Client: The target is a DUF7674 family protein from the Telluria group.

Target sequence: MQFYRETRDRFPNILAETDKVHLKTWDLDDEDAYMWFHSLADMFNANMRESARLDDAGAVFDYMRDQFMIGCGEVRNCIDVSFVENLYWEVSPDRARPYWARMPDLLKKLYLGFHSKPPC

Starting binder: SEEEERFKERLKAFINRYFEGLTEEEVEEVAELLVKMPKIKTYLDIFEKFEESDDDDDDDEDEEELEFFLVRFGYMLRLIKKLLKKVRKKRQ

Predicted structure:
């Protein structure tokens, strides 16, 4: 999946932490690009609990919005269901607030379409 | 809690309905991993509502609801397959 490879190439600074989360969760490291984006969301959720990586999260959010606008259905589904839908899990409203404020409106719409409420 | 156990039983029923060749312990272990993901309860609610509804209403709205359902149903199956691989690898 080209989207998966491009995301990794664009954000080398977060790969080690995301891959550590991915291997811990799934124990498989193959062509599973869909579940890698789940792990990316999990990595950011853990950092939100520590108020860390806000600028990194912002840059990734902007990239996901841009890719959603131009991507095929598979890319849009991956961003929606595997990444955005999994954000803010076990993150308190106070910890979520700076990230939600930074989150592009397109991604907020995806989140609210499933969760019906903001995380803050 | 009683609510958590009901959720787990719904998960086991779903797994058994759509997957074959699983042992009772494999189904239990996959369900135990899934019960920790609150969005999965929402998924089951979506699936049950969609199975109960008549889709003779409005065509345009039905297509969006169908797509919403299908994407999440496919993700759920992919998730279960991946969790099952993890459960089986641990036992080997």
């Amino acid at each position: 999946m080209q989207f998966y490879r491009e995301t990794r190439d664009r954000f080398p600074n977060i790969l080690a932490e995301t891959d550590k989360v991915h291997l811990k969760t799934w124990d498989l490291d193959d062509e599973d690009a869909y579940m890698w984006f789940h792990s990316l969301a999990d990595m950011f959720n853990a950092n939100m609990r520590e108020s860390a990586r806000l600028d990194d999260a912002g840059a990734v959010f902007d990239y996901m919005r841009d890719q959603f606008m131009i991507g095929c259905g598979e890319v849009r589904n991956c961003i929606d269901v595997s990444f955005v839908e999994n954000l803010y899990w076990e993150v308190s409203p106070d910890r979520a607030r700076p990230y939600w404020a930074r989150m592009p409106d397109l991604l907020k719409k995806l989140y609210l379409g499933f969760h019906s409420k903001p995380p803050c | 809690s009683e609510e958590e156990e009901r959720f787990k039983e719904r998960l086991k029923a779903f797994i058994n309905r759509y997957f074959e060749g699983l042992t009772e312990e494999e189904v239990e272990e996959v369900a135990e991993l899934l019960v920790k993901m609150p969005k999965i309860k929402t998924y089951l609610d979506i699936f049950e509502k969609f199975e109960e509804s008549d889709d003779d209403d409005d065509d345009d709205e039905d297509e969006e609801e169908l797509e919403f359902f299908l994407v999440r149903f496919g993700y759920m199956l992919r998730l279960i397959k991946k969790l099952l691989k993890k459960v089986r690898k641990k036992r080997q």

Consultant: All structures and binding effects here come from computation rather than measurement.

Client: What happens with binder mutations Leu79 to Ile and Lys85 to Gln, both in helix 4?

Consultant: Predicted binding is essentially unchanged. Ile79 keeps leucine's hydrophobic contact with target Trp26 and Met35, and Gln85 still rests against target Leu28. The starting design remains the parent.

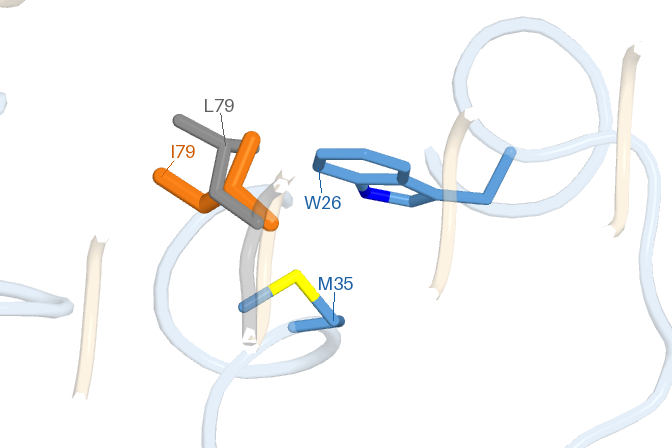
Leu79 to Ile beside target Trp26 and Met35, with the old side chain gray, the new one orange and target residues blue. Only one of the repeated predictions is pictured each time, with dashes for its possible hydrogen bonds; the text follows the consensus of the predictions, so the two can differ.

Client: And Tyr43 to Glu, in helix 3, with Leu79 to Tyr?

Consultant: This design is predicted to bind far worse, and its placement is too uncertain to describe new contacts. Tyr43 hydrogen-bonds to target Glu85, which a glutamate might repel, while tyrosine might crowd Leu79's site. Either could be responsible.

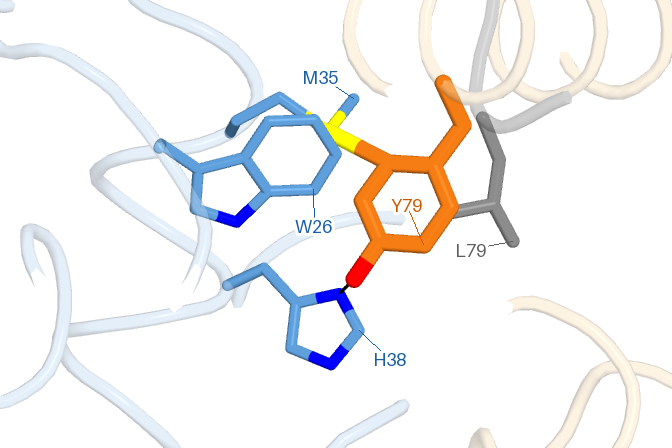
Leu79 to Tyr, with target Trp26, Met35 and His38.

Client: What about Arg78 to Phe, in helix 4?

Consultant: Predicted binding is reduced. Arginine lies against target Tyr34 and Met35, but phenylalanine reaches only Tyr34. Binder Tyr75 also loses its hydrogen bond to target His38, so the rigid ring may unsettle its neighbors.

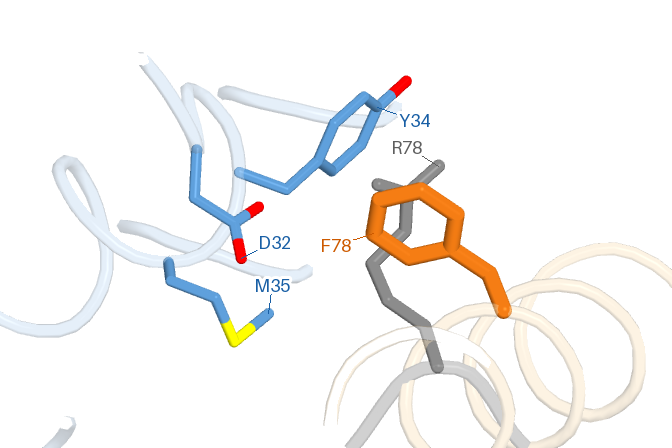
Arg78 to Phe, with target Asp32, Tyr34 and Met35.

Client: Tyr75 to Val, one turn earlier?

Consultant: It is predicted to diminish binding. Tyrosine spans target Tyr34, Met35, Val81 and Ser82 and hydrogen-bonds to His38. Valine, short and nonpolar, retains only Val81.

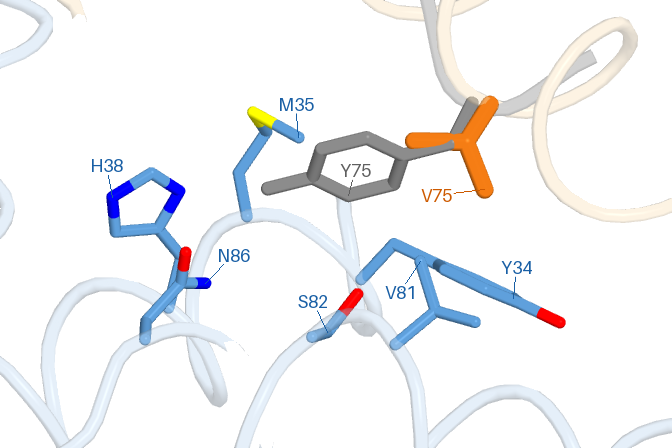
Tyr75 to Val, with target Tyr34, Met35, His38, Val81, Ser82 and Asn86.

Client: How does Val71 to Ala fare, in the same helix?

Consultant: This design is predicted to bind better and becomes the parent. Valine sits against target Asn77 and Val81, which alanine only grazes. A smaller side chain may let the helix settle more comfortably, though the contacts show no clear gain.

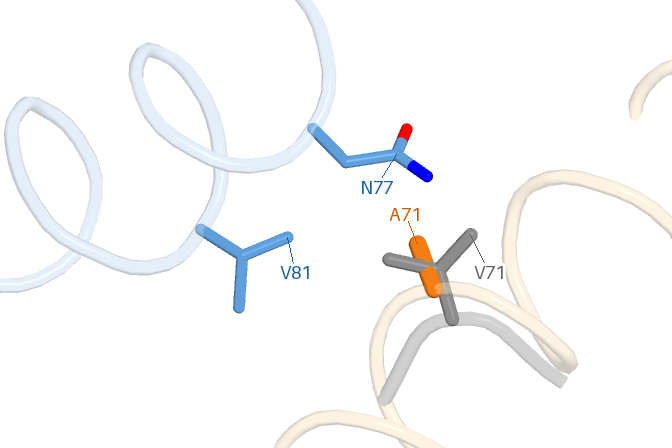
Val71 to Ala, with target Asn77 and Val81.

Client: And Tyr75 to Gln?

Consultant: That is predicted to be harmless, though the parent stays. Glutamine gives up target Tyr34, Met35 and His38, but keeps Val81 and hydrogen-bonds to Ser82. That bond, which valine cannot make, may compensate, although the two were tried in different parents.

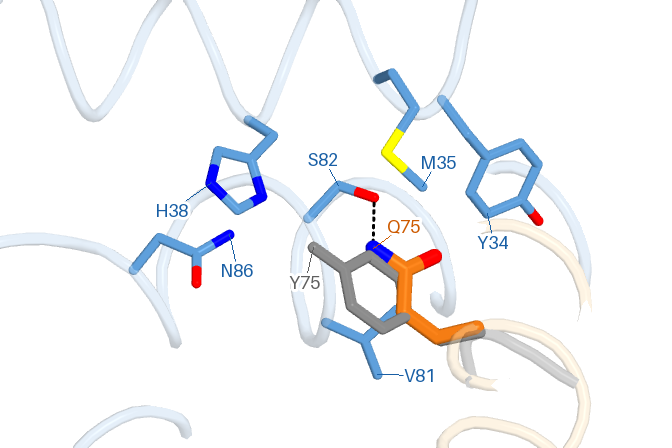
Tyr75 to Gln, with target Tyr34, Met35, His38, Val81, Ser82 and Asn86.

Client: What does Lys39 to Asn do, in the loop before helix 3?

Consultant: It is predicted to boost binding, and is carried forward. Asparagine loses lysine's salt bridge to target Glu85 and hydrogen-bonds to that residue's backbone instead of Val81's, while keeping target Asn86 and Phe114. Binder Pro38 and Tyr75 now also reach Asn86, suggesting that the shorter side chain allows a snugger fit.

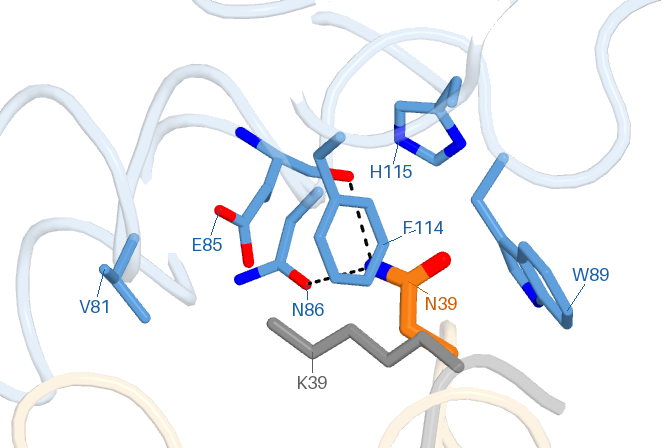
Lys39 to Asn, with target Val81, Glu85, Asn86, Trp89, Phe114 and His115.

Client: Then Asn39 to Val?

Consultant: Predicted binding is sharply reduced. Valine still meets target Phe114, but the hydrogen bonds to Asn86 and the Glu85 backbone disappear. Since valine is about asparagine's size, polarity probably matters here.

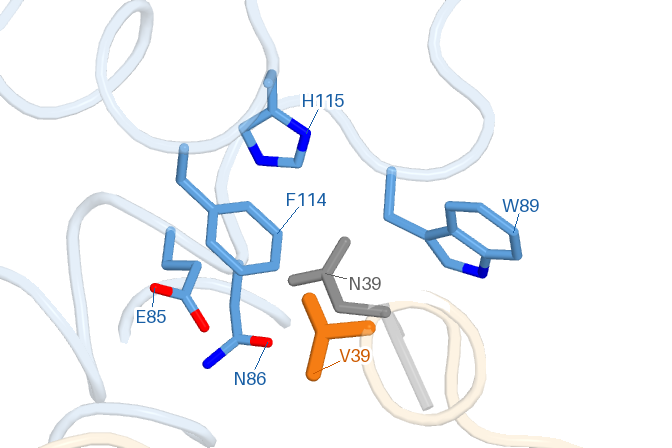
Asn39 to Val, with target Glu85, Asn86, Trp89, Phe114 and His115.

Client: What about Tyr43 to Ser?

Consultant: The mutation is predicted to be very harmful. Tyrosine hydrogen-bonds to target Glu85 and leans on Phe114. Serine also has a hydroxyl, but is apparently too short to do more than brush either.

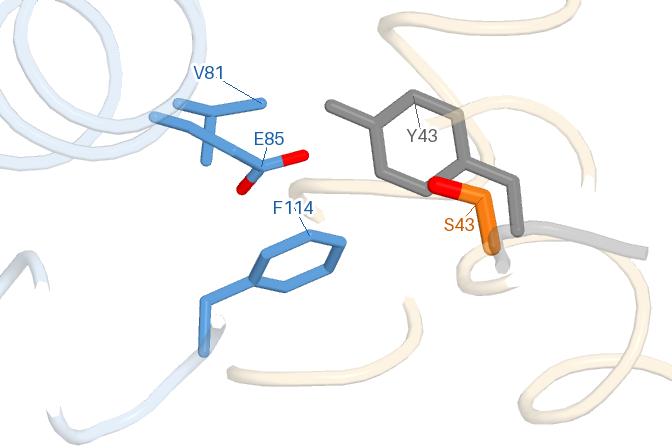
Tyr43 to Ser, with target Val81, Glu85 and Phe114.

Client: Phe7 to Asp, in helix 1?

Consultant: Predicted binding is about the same, and the parent is kept. Neither residue makes lasting contact with the target. Some contacts shift elsewhere, including loss of binder Asn39's bond to target Asn86, so that bond alone may be dispensable.

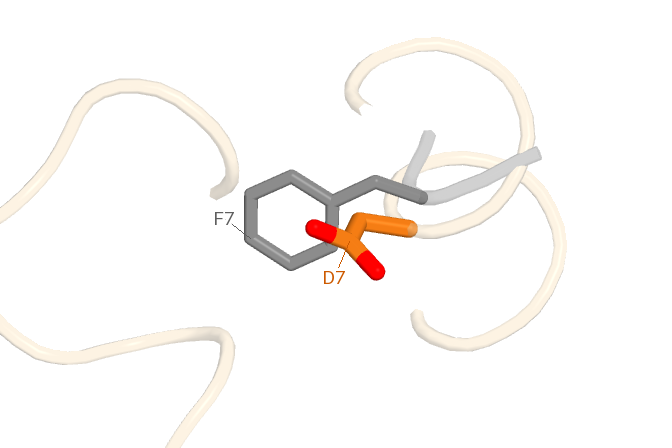
Phe7 to Asp, with no target residue near enough to draw.

Client: And Ile46 to Glu, in helix 3, with Arg78 to Leu?

Consultant: Together they are predicted to diminish binding greatly. Ile46 nestles against target Phe114, which the charged glutamate hardly reaches. Leu78 keeps target Met35 but loses Tyr34, and binder Tyr43 loses its bond to target Glu85. The two mutations' effects cannot be separated.

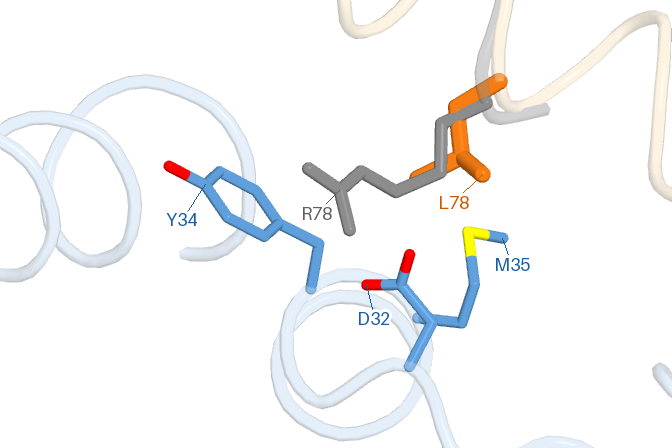
Arg78 to Leu, with target Asp32, Tyr34 and Met35.

Client: How about Lys85 to Pro?

Consultant: This design is predicted to bind worse. The contact with target Leu28 goes, and binder Lys86 and Lys89 lose their hold on target Trp26 and Asp27. Proline probably distorts the helix, since glutamine was tolerated here.

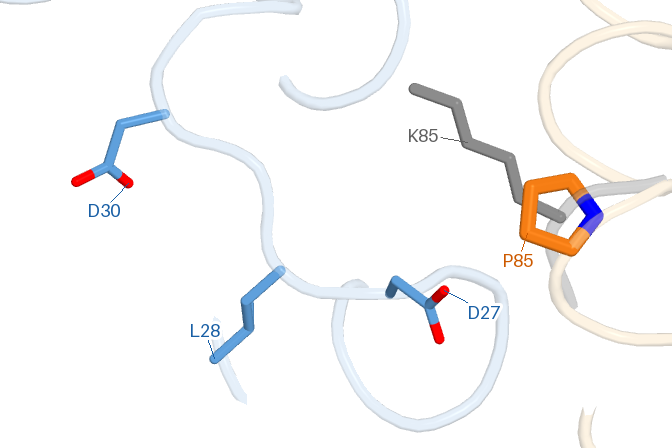
Lys85 to Pro, with target Asp27, Leu28 and Asp30.

Client: What about Leu79 to Met with Lys82 to Ser?

Consultant: Predicted binding is improved, making this the new parent. Both positions still touch target Trp26 and Met35, although serine forfeits lysine's salt bridges to target Asp30 and Asp32. Binder Lys86 gains a hydrogen bond to the backbone of target Lys24. Flexible methionine and small serine may allow a closer fit, but neither can be credited alone.

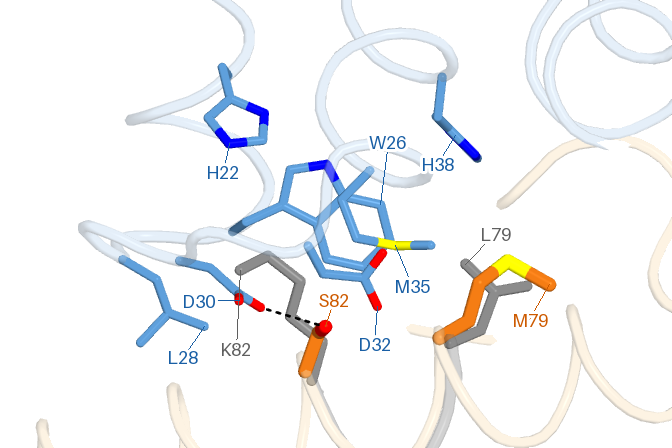
Leu79 to Met and Lys82 to Ser, with target His22, Trp26, Leu28, Asp30, Asp32, Met35 and His38.

Client: And Arg72 to Tyr with Lys89 to Gln, both in helix 4?

Consultant: The pair is predicted to be harmful. Tyr72 replaces salt bridges to target Asp80 and Glu85 with a hydrogen bond to Glu85 and contact with Phe114. Binder Tyr43, Ile46 and Phe68 lose contacts with those last two residues, so the ring may displace them. Position 89 only skims target Asp27 either way, but a contribution cannot be excluded.

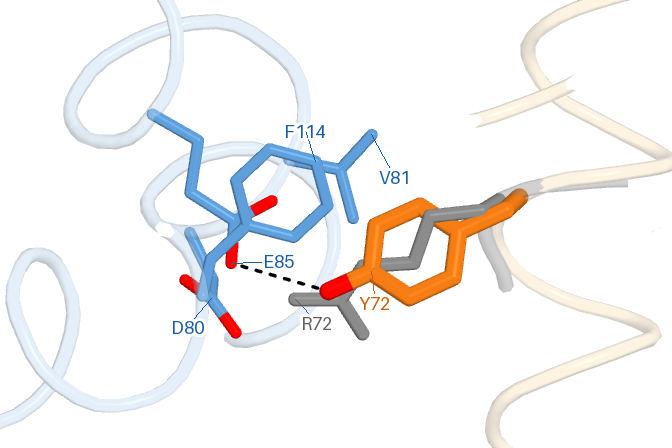
Arg72 to Tyr, with target Asp80, Val81, Glu85 and Phe114.

Client: What about Lys36 to Val, in helix 2, with Arg72 to Asn?

Consultant: Predicted binding hardly changes, so the parent stands. Position 36 stays at the fringe of target Trp89. Asn72 touches target Phe114 in place of Val81 and forms neither salt bridge, suggesting that tyrosine's bulk was more of a problem than the lost charge.

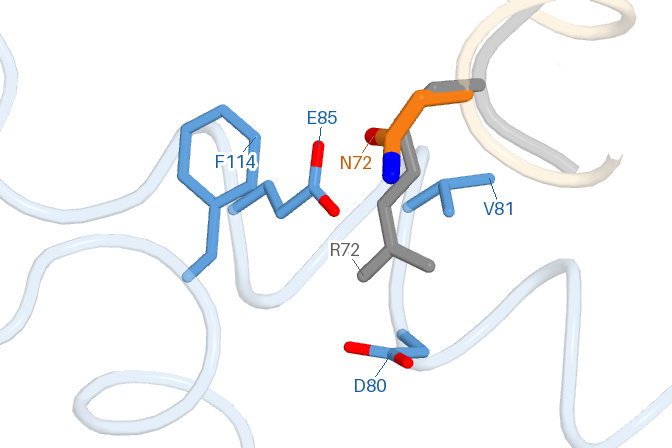
Arg72 to Asn, with target Asp80, Val81, Glu85 and Phe114.

Client: Pro38 to Phe, in the loop, with Lys85 to Leu?

Consultant: Predicted binding is reduced. Phe38 keeps proline's contacts with target Asn86 and Trp89 and adds His115, while Leu85 slips almost clear of target Leu28. That slippage or the loss of proline's rigidity could outweigh the added contact.

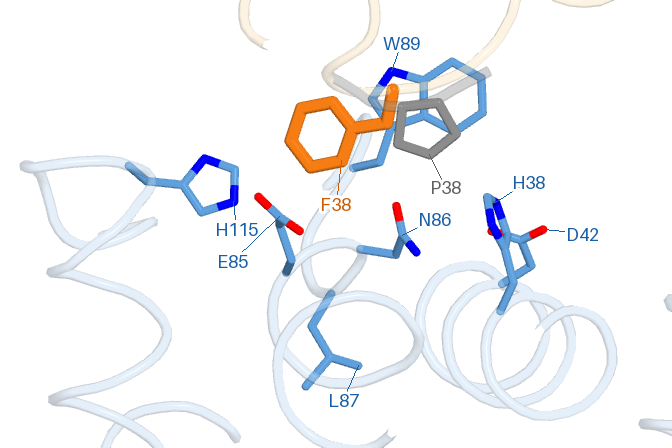
Pro38 to Phe, with target His38, Asp42, Glu85, Asn86, Leu87, Trp89 and His115.

Client: And Gly74 to Gln, in helix 4?

Consultant: It is predicted to be harmless, and is not kept. Neither residue consistently touches the target, and the loss of contact between binder Ser82 and target Met35 has no evident cost.

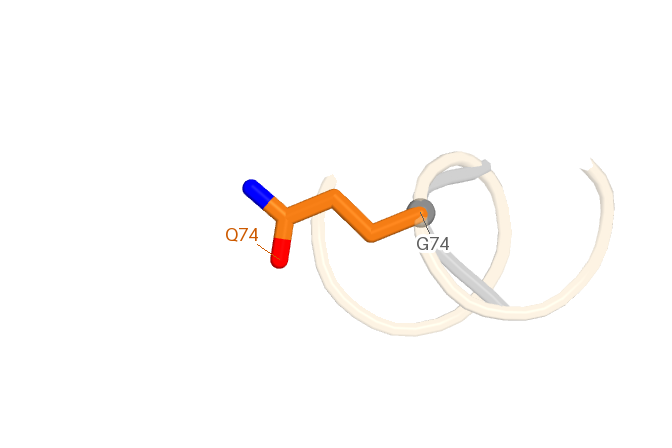
Gly74 to Gln, with no target residue near enough to draw.

Client: Which design is best overall?

Consultant: The one combining Lys39 to Asn, Val71 to Ala, Leu79 to Met and Lys82 to Ser. It is predicted to bind far better than the start, with a confidently modelled interface.

Final binder: SEEEERFKERLKAFINRYFEGLTEEEVEEVAELLVKMPNIKTYLDIFEKFEESDDDDDDDEDEEELEFFLARFGYMLRMIKSLLKKVRKKRQ

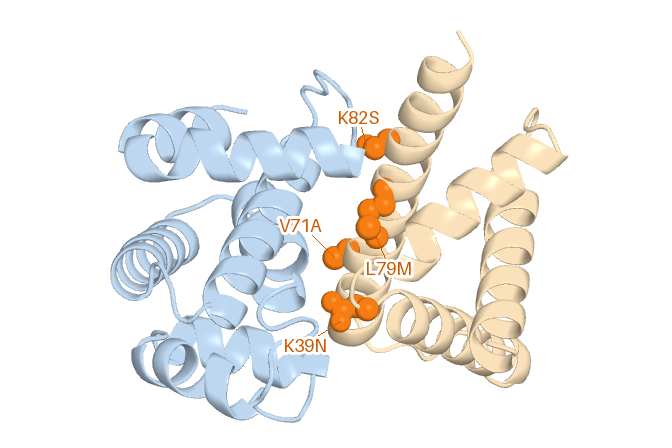
The final complex, with the target pale blue, the binder pale orange and side chains that differ from the start as orange spheres.

Client: So what does this target want from a binder?

Consultant: Around target Glu85, Asn86 and Phe114, the predictions favor a compact hydrogen-bonding residue at binder position 39 and tyrosine at 43. Keeping Pro38 and hydrophobic Ile46 looks prudent, though each was changed only in a pair.

Along helix 4, they favor a small residue at 71, a side chain at 75 long enough to reach the target and hydrogen-bond, and arginine at 78 beside target Tyr34. Methionine at 79 together with serine at 82 suits target Trp26 and Met35, while binder Lys86 holds the nearby target backbone. The salt bridges from binder positions 39, 72 and 82 appear expendable.

The predictions argue against valine at 39 or 75, serine at 43, phenylalanine at 78, proline at 85 and, less certainly, a bulky ring at 72.